# Mutations in an antibody Fv against a Pristionchus fatty-acid binding protein

The target was a cytosolic fatty-acid binding proteins domain-containing protein from Pristionchus, or possibly one domain of it.

Target sequence (residues cited without a prefix): MADQFVGKWNNTTSENFDAYLKEVGVGMVTRTVASKLKPTLTFEINGEEWTMTSISTFKTHVTKFKLGEELEMTTIDGRHVTSKFELEGAKLVQTEKGKSGGKDSRIERSVSGSTLTIISECNGVKSTRVYEKA

Starting Fv (heavy chain H: and light chain L:, each numbered sequentially): VH: EVQLVQSGAEVKKPGSSVKVSCKASGGIFRYWLISWVRQAPGQGLEWMGGILIVLDITNYAQKFQGRVTITADESTSTAYMELSSLRSEDTAVYYCARISALYTPRDPQQPSWGQGTLVTVSS VL: NFMLTQPHSVSESPGKTVTISCTRSSGNIAKVDVYWYQQRPGSAPTTVIYRDDKRPSGVPDRFSGSIDSSSNSASLTISGLKTEDEADYYCQSNEKGSIDEVFGGGTKLTVL

Co-folded model of the target and the binder:
């Protein structure tokens, strides 16, 4: 179940990500940079600790978490949030609670064969990003 | 805390060029979108072009394509706009602005304008 | 390419509320960021609203910005008008996914 995420994933498609980022409050320059990147995503699991690493030509962003535990973090796009990661069946679900009037968001990650699909949603605005196993 | 300080006023002859500088402080310069906007006497604001420094993307308004060159020097945190083949209708105040930037925790993300540089083109 | 259309002038009495419109000719205004600038004679523009509805530090909360998707427009609203609010006001936005900027023609606000 959790082992399906382990490994390296290359971004192939991105749908509606600019609109999702605008809805969560990300400015035009950051959205423009994000739209031009095709990051690599890596998951590692050591005991209860997950390490999710996003690598692009611009930036490496590392998130370390344990399922069910709240985590104060800065998102790759720069928002300060409290995140909680849980497994809902085979999906890795991240709930983000925005700080200081920031917006809440839900990110679902699921694996089917060699495909990782990430659905991000804020206030009804959804983005779908697809990765393929490296 | 973001500040943009421009070079001083210039008087130019038709057919010559002008290069206006825009010295930046108060943030991470390479993350900035620097815009160049001019205003002729009694007229509104007119976008000339801009540079998104981190991606080395430079775009120009169609009207100025071929006459304007926008560059940035990260070592001095300074942006430049050069306008060539000057005509009398190029007489204007030229502004640089940081309208938006790649997010960082300590960048206020509020737009900031330079003080303006008067360029007068006369015979 | 698109245009941003503003009224040429608006006027209102001190203490009252004024709204300045900014209508986008094509493309969806809700999918881009809208900025509002104030300019007094002889001075550089200053920003009163950025990214649709946010106020820079030091801008009074009587300034507010909004987006109306149905009319494809943005609005700058100034309540409790003061004589110092008398200025030219410009809206600005970008092509979607682009650094290319477009400014509205400007609106002269007179406070009587």
């Amino acid at each position: 179940m959790a082992d399906q995420f382990v490994g390296k994933w290359n971004n192939t498609t991105s749908e509606n990500f600019d609109a999702y980022l605008k809805e969560v409050g990300v400015g035009m320059v950051t959205r423009t940079v994000a739209s031009k990147l095709k990051p690599t995503l890596t998951f590692e699991i050591n005991g209860e600790e997950w390490t999710m690493t996003s690598i692009s030509t611009f930036k490496t962003h590392v998130t370390k978490f344990k399922l069910g535990e709240e985590l104060e973090m800065t998102t790759i796009d720069g928002r300060h949030v409290t995140s909680k990661f849980e497994l809902e069946g085979a999906k890795l679900v991240q709930t983000e609670k925005g700080k200081s009037g920031g917006k809440d968001s839900r990110i679902e990650r699921s694996v089917s064969g060699s495909t990782l699909t990430i659905i991000s949603e804020c206030n009804g605005v959804k983005s779908t990003r697809v990765y393929e196993k490296a | 805390e973001v500040q943009l300080v421009q070079s001083g006023a210039e008087v130019k002859k038709p057919g010559s060029s002008v290069k206006v500088s825009c010295k930046a402080s108060g943030g991470i310069f390479r993350y900035w979108l620097i815009s160049w906007v001019r205003q002729a006497p009694g007229q509104g604001l007119e976008w000339m072009g801009g540079i998104l420094i981190v991606l080395d993307i430079t775009n120009y308004a169609q009207k100025f394509q071929g006459r304007v060159t926008i560059t940035a020097d990260e070592s001095t945190s300074t942006a430049y706009m050069e306008l060539s083949s000057l005509r009398s209708e190029d007489t204007a105040v030229y502004y640089c602005a940081r309208i938006s930037a790649l997010y960082t925790p300590r960048d206020p993300q509020q737009p900031s304008w330079g003080q303006g540089t008067l360029v007068t083109v006369s015979s | 390419n698109f245009m941003l259309t503003q009224p040429h002038s608006v006027s209102e009495s001190p203490g009252k509320t004024v709204t300045i419109s900014c209508t986008r000719s094509s493309g969806n205004i809700a999918k881009v960021d809208v900025y509002w600038y104030q300019q007094r004679p002889g001075s550089a523009p200053t920003t009163v609203i950025y990214r649709d509805d946010k106020r820079p530090s030091g801008v009074p909360d009587r300034f507010s910005g909004s987006i109306d998707s149905s009319s494809n427009s943005a609005s700058l609203t100034i309540s409790g008008l003061k004589t110092e609010d008398e200025a030219d006001y410009y809206c600005q936005s970008n092509e979607k996914g682009s650094i290319d900027e477009v400014f509205g023609g400007g609106t002269k606000l007179t406070v009587l």

All structures and outcomes were computed, so statements about binding describe the predicted interface and rest on no experiment.

## 1. Position H:54

Leucine in place of H:Val54 was computed to be neutral. The longer side chain kept the packing against Phe58 and also reached Val33, while H:Tyr103 lost its hydrogen bond to the Gly78 backbone. The starting Fv remained the template, the best design so far and the basis of the next candidate.

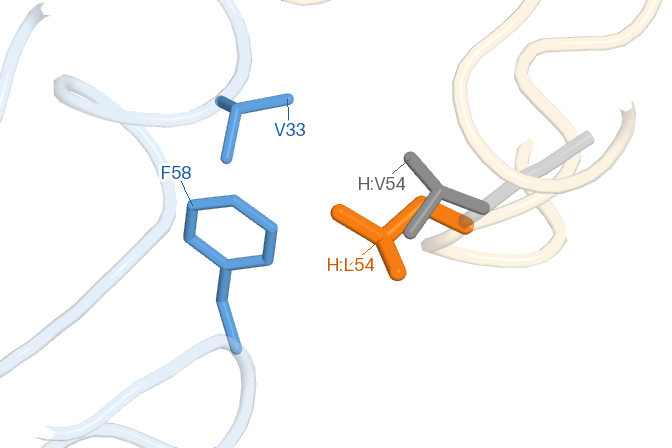
Leucine (orange) in place of H:Val54 (gray), with target residues Val33 and Phe58 (blue). The close-ups each come from a single predicted structure, whose polar contacts are dashed; the text follows the consensus of the predictions, so the two can differ.

## 2. Position H:100

Glycine in place of H:Ser100 outperformed the template in silico and was carried forward. Serine had rested against Val29, which glycine only grazed. Elsewhere, H:Leu33 gained packing with Met28 and L:Lys96 with Asp18, although the hydrogen bond from H:Tyr103 to Gly78 was lost. Removing a polar side chain beside the nonpolar Met28 and Val29 may have let the neighboring loops settle closer.

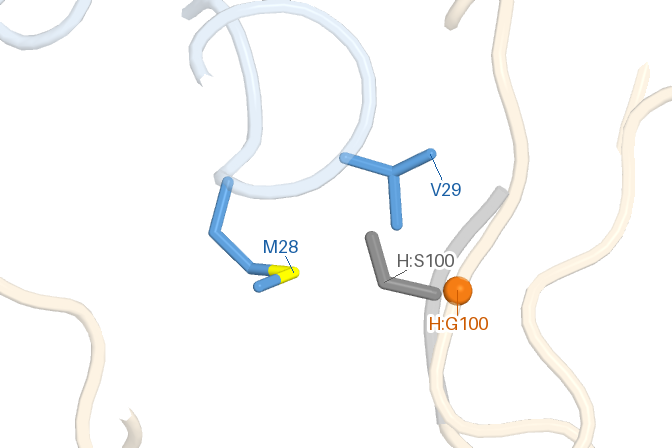
Glycine in place of H:Ser100, with target Met28 and Val29.

## 3. Position H:31

Phenylalanine in place of H:Tyr31 made no appreciable predicted difference and was not adopted. Both rings only brushed Val29, suggesting that the hydroxyl contributed little.

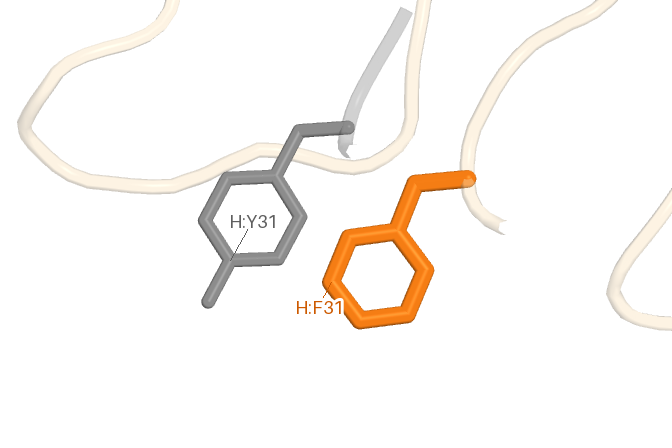
Phenylalanine in place of H:Tyr31, with no target residue near enough to draw.

## 4. Position L:97

With asparagine in place of L:Gly97, the predicted effect was positive, and this candidate became the template. Glycine had made only glancing contact with Thr32, Ser35 and Lys36. Asparagine packed against Asp18 and Ser35 and hydrogen-bonded to Asp18, which also gained a salt bridge with L:Lys96. An amide donor beside a positive charge plausibly suited this acidic spot.

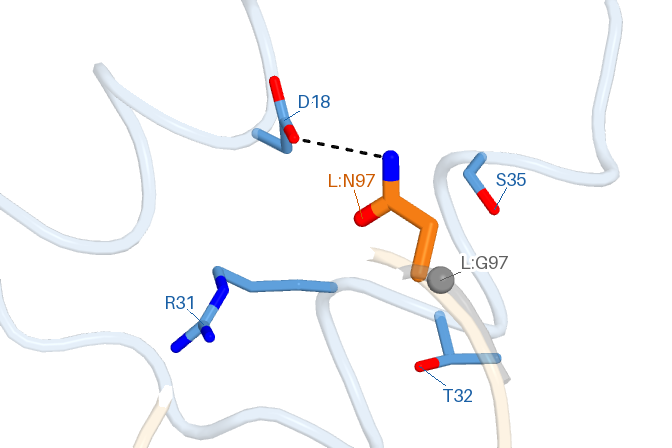
Asparagine in place of L:Gly97, with target Asp18, Arg31, Thr32 and Ser35.

## 5. Positions H:103 and H:109

The candidate with aspartate in place of H:Tyr103 and asparagine in place of H:Gln109 was superior by the score, and both mutations entered the template. Tyrosine had lain against Gly78. Aspartate kept the main-chain hydrogen bond to Thr30, packed against Val26, and added hydrogen bonds to Thr30 and the Gly27 backbone. H:Pro105 gained contact with Thr74, while L:Asn97 lost its hydrogen bond to Asp18.

A short carboxylate is well suited to accepting hydrogen bonds near the start of a helix, which may explain the gain. Residue H:109 had no stable target contact before or after, but neither mutation was tested alone.

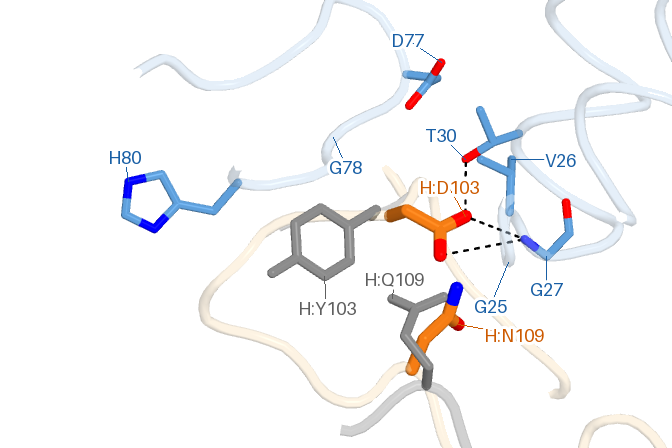
Aspartate in place of H:Tyr103 and asparagine in place of H:Gln109, with target residues including Val26, Gly27, Thr30 and Gly78.

## 6. Positions H:52 and L:33

Valine in place of H:Leu52, with threonine in place of L:Asp33, was computed to be strongly unfavorable and was discarded. The aspartate had formed salt bridges with Lys22 and Arg31, packed against Met28 and hydrogen-bonded to its backbone. Uncharged threonine scarcely reached Met28 or Arg31. Packing at H:52 moved from Val33 to Val29, and H:Leu55 lost contact with Lys36. The missing charge was a likely cause, although this pair could not separate the effects.

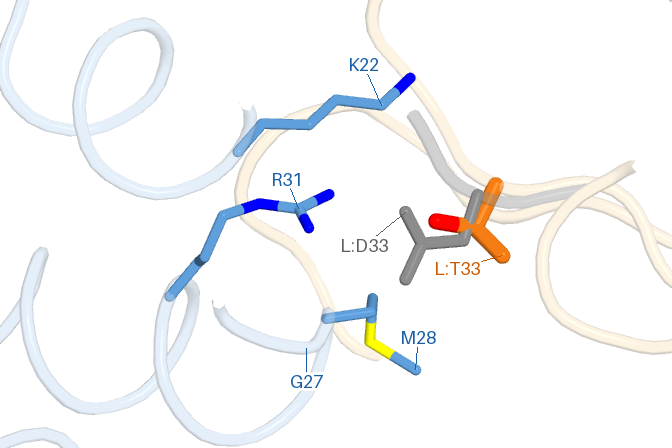
Threonine in place of L:Asp33, with target Lys22, Gly27, Met28 and Arg31.

## 7. Positions H:105 and L:33

Combining alanine in place of H:Pro105 with glycine in place of L:Asp33 underperformed by a wide margin in silico, so the template stood. Alanine gave up the proline's packing against Thr74 and His80. Glycine left only a faint contact with Arg31 where the aspartate's polar network had been. Either loss could have contributed.

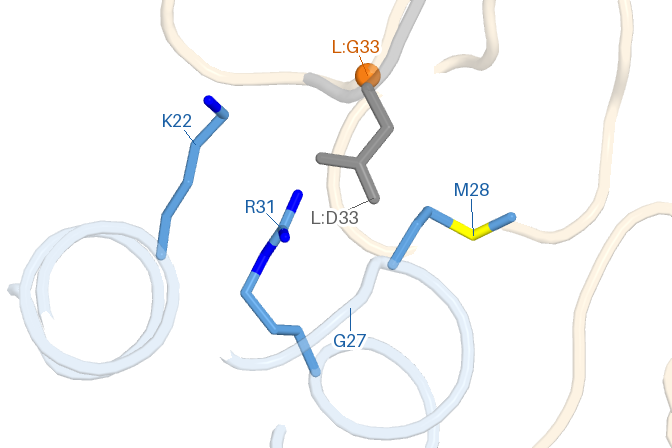
Glycine in place of L:Asp33, with target Lys22, Gly27, Met28 and Arg31.

## 8. Position L:35

Phenylalanine in place of L:Tyr35 was about level with the template by the score and was not kept. It packed against Met28, which tyrosine had only skimmed, but the closer nonpolar contact brought no evident advantage.

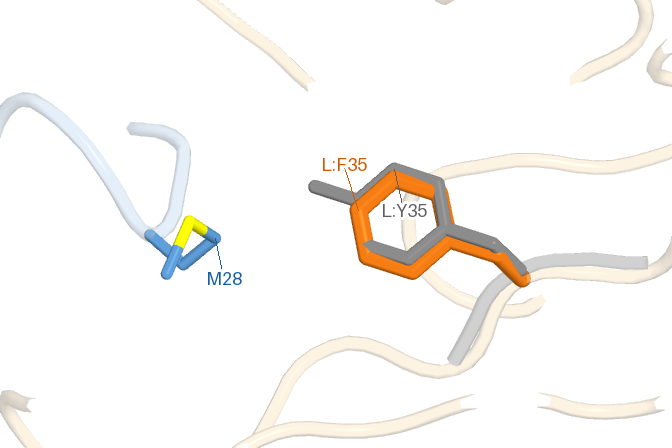
Phenylalanine in place of L:Tyr35, with target Met28.

## 9. Positions H:52 and L:97

For asparagine in place of H:Leu52 and methionine in place of L:Asn97, the predicted effect was strongly negative, and neither was retained. Leucine had packed against Val33, whereas H:Asn52 hardly met Val29 or Val33. Methionine preserved the packing with Asp18 and Ser35. A polar group now faced a nonpolar patch and a nonpolar group faced a polar one, so either mismatch may have mattered.

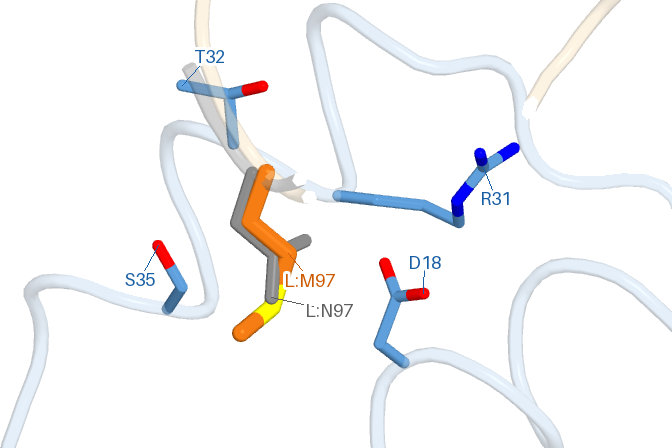
Methionine in place of L:Asn97, with target Asp18, Arg31, Thr32 and Ser35.

## 10. Position L:32

Threonine in place of L:Val32 performed much like the template in silico and did not replace it. Both residues hydrogen-bonded to Lys22 through their main chain, which probably explains the tolerance of this similarly sized side chain. A new hydrogen bond from the L:Ser98 backbone to target Thr32 gave no clear benefit.

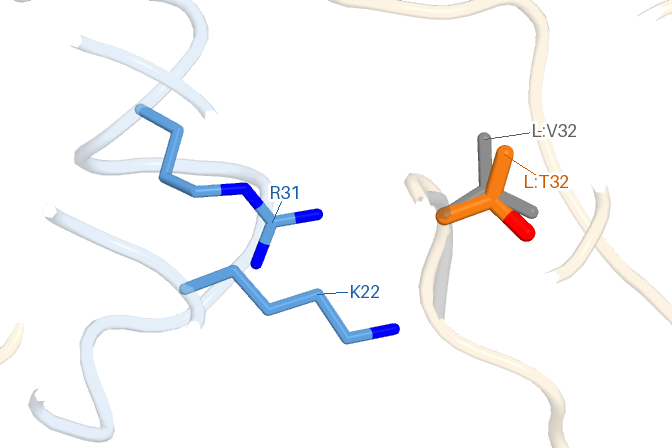
Threonine in place of L:Val32, with target Lys22 and Arg31.

## 11. Positions H:54 and L:32

Leucine in place of H:Val54, paired with phenylalanine in place of L:Val32, was inferior by the score and was dropped. The positions kept their respective contacts with Phe58 and Lys22, but H:Leu55 parted from Lys36 and the L:Ala30 backbone lost its hydrogen bond to Lys22. Leucine alone had been neutral, which pointed toward the bulky ring, although that test used an earlier template.

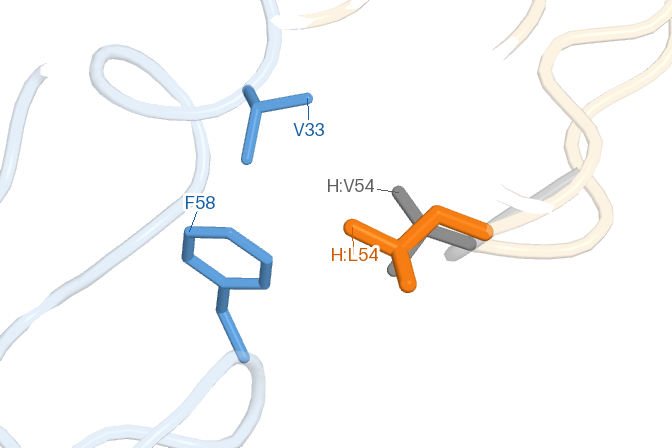
Leucine in place of H:Val54, with target Val33 and Phe58.

## 12. Position L:28

The predicted effect of serine in place of L:Asn28 was negligible, leaving the template unchanged. Neither residue engaged the target consistently.

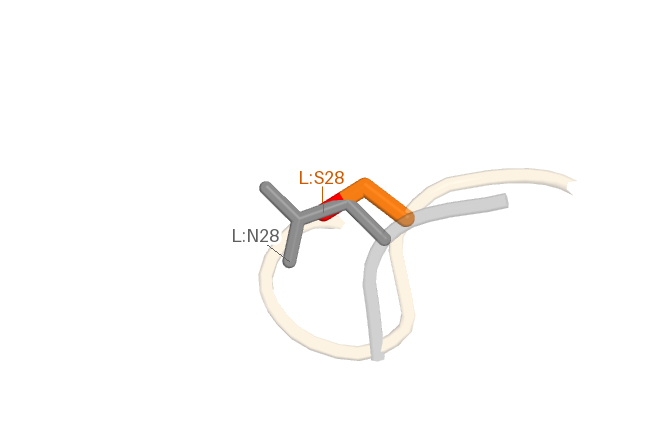
Serine in place of L:Asn28, with no target residue near enough to draw.

## 13. Positions H:102 and L:33

Phenylalanine in place of H:Leu102, with tyrosine in place of L:Asp33, greatly underperformed in silico and was set aside. Phenylalanine kept the contacts with Thr30, Val33 and Phe58 and exchanged Val29 for Lys59. Tyrosine lay against Lys22 and Gly27 and hydrogen-bonded to the Val26 backbone, but could not form the salt bridges.

Elsewhere, H:Leu52 lost its packing with Val33 and L:Val32 its bond to Lys22. New contacts from H:Asp103 to Thr30 and from the L:Lys31 backbone to Arg31 apparently did not compensate. The phenylalanine's own effect remained unresolved.

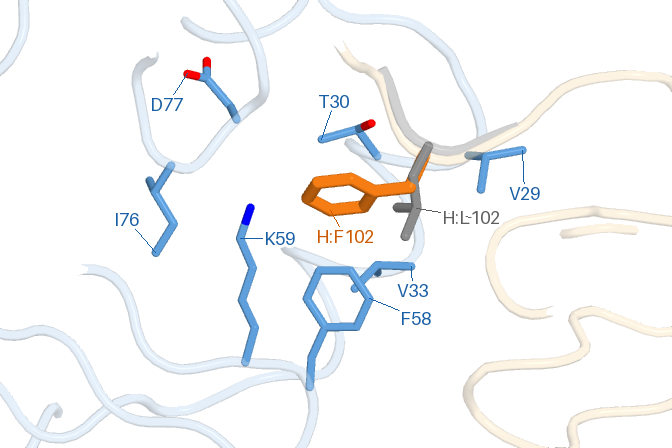
Phenylalanine in place of H:Leu102, with target residues including Val29, Thr30, Val33, Phe58 and Lys59.

## 14. Position L:33

Alanine in place of L:Asp33 was far inferior by the score, and the template was retained. The salt bridges to Lys22 and Arg31 and the contacts with Met28 disappeared. H:Leu33 also lost its packing with Met28, and L:Ala30 its bond to Lys22. This single mutation isolated the aspartate, suggesting that its removal could account for much of the decline in candidates 6, 7 and 13.

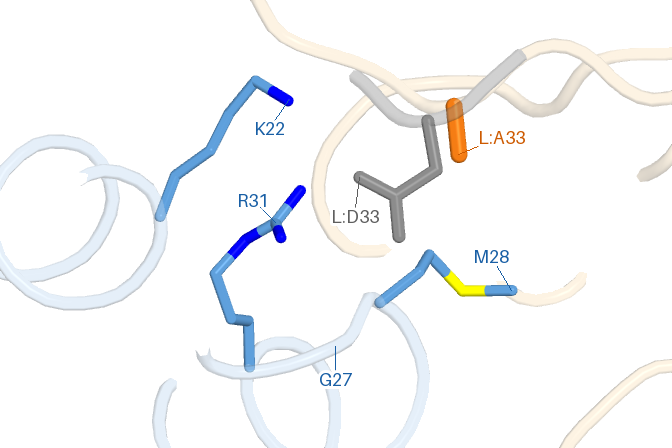
Alanine in place of L:Asp33, with target Lys22, Gly27, Met28 and Arg31.

## 15. Position H:52

Phenylalanine in place of H:Leu52 was computed to be unfavorable and was not adopted. The ring reached Val29 as well as Val33, but H:Leu55 and H:Ile57 both lost contact with Lys36. Its extra bulk may have displaced the rest of the loop.

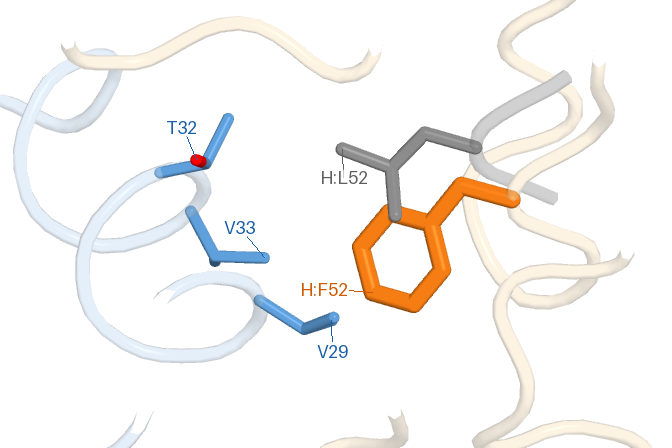
Phenylalanine in place of H:Leu52, with target Val29, Thr32 and Val33.

## 16. Positions H:100 and L:35

Arginine in place of H:Gly100 and isoleucine in place of L:Tyr35 together had a large negative predicted effect and were rejected. Arginine packed against Met28 and Val29, where glycine had made little contact, and isoleucine lost the tyrosine's marginal contact with Met28. H:Leu52 separated from Val33, and H:Leu55 from Lys36. Crowding by a long, charged side chain would agree with the earlier preference for glycine, but arginine was not tested alone.

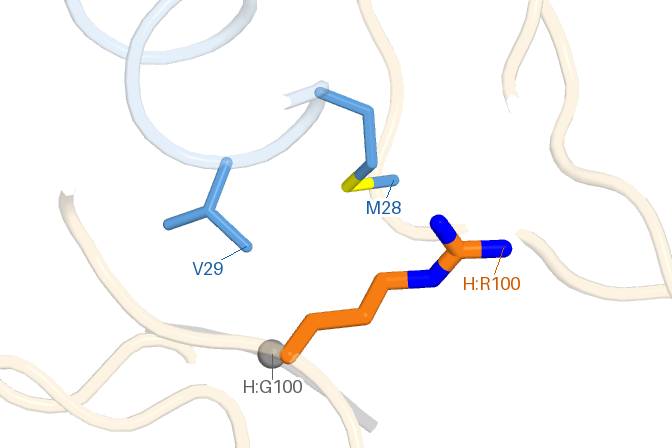
Arginine in place of H:Gly100, with target Met28 and Val29.

## Final design and predicted preferences

Candidate 5 was the best overall and far outperformed the starting Fv in silico. It carried the new residues H:Gly100, H:Asp103, H:Asn109 and L:Asn97, and its interface was predicted with confidence.

Final Fv: VH: EVQLVQSGAEVKKPGSSVKVSCKASGGIFRYWLISWVRQAPGQGLEWMGGILIVLDITNYAQKFQGRVTITADESTSTAYMELSSLRSEDTAVYYCARIGALDTPRDPNQPSWGQGTLVTVSS VL: NFMLTQPHSVSESPGKTVTISCTRSSGNIAKVDVYWYQQRPGSAPTTVIYRDDKRPSGVPDRFSGSIDSSSNSASLTISGLKTEDEADYYCQSNEKNSIDEVFGGGTKLTVL

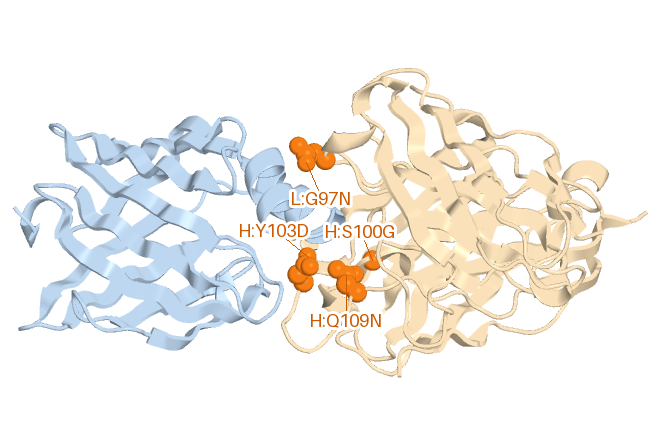
The final complex, with the target pale blue, the binder pale orange and side chains that differ from the start as orange spheres.

The predictions favored a binder that matched the target's charges and packed compactly against its nonpolar helical surface. The clearest requirement was aspartate at L:33, bridging Lys22 and Arg31, with L:Asp52 also pairing with Lys22. Asp18 was met by a positive charge at L:96 and an amide at L:97. Aspartate at H:103, favored together with H:Asn109, supplied hydrogen bonds to Gly27 and Thr30.

Aliphatic side chains at H:33, H:52, H:54, H:55, H:57 and H:102 covered Met28, Val29, Val33, Lys36 and Phe58, while H:Pro105 lay against Thr74 and His80. Of the residues tried, leucine fared best at H:52 and glycine at H:100.

The predictions argued against removing the charge at L:33 or placing phenylalanine at H:52. Paired mutations cautioned, less firmly, against bulk at H:100 or L:32, a polar residue at H:52 and methionine at L:97. Added packing was not favored when it came at the expense of the salt bridges or the contacts with Lys36.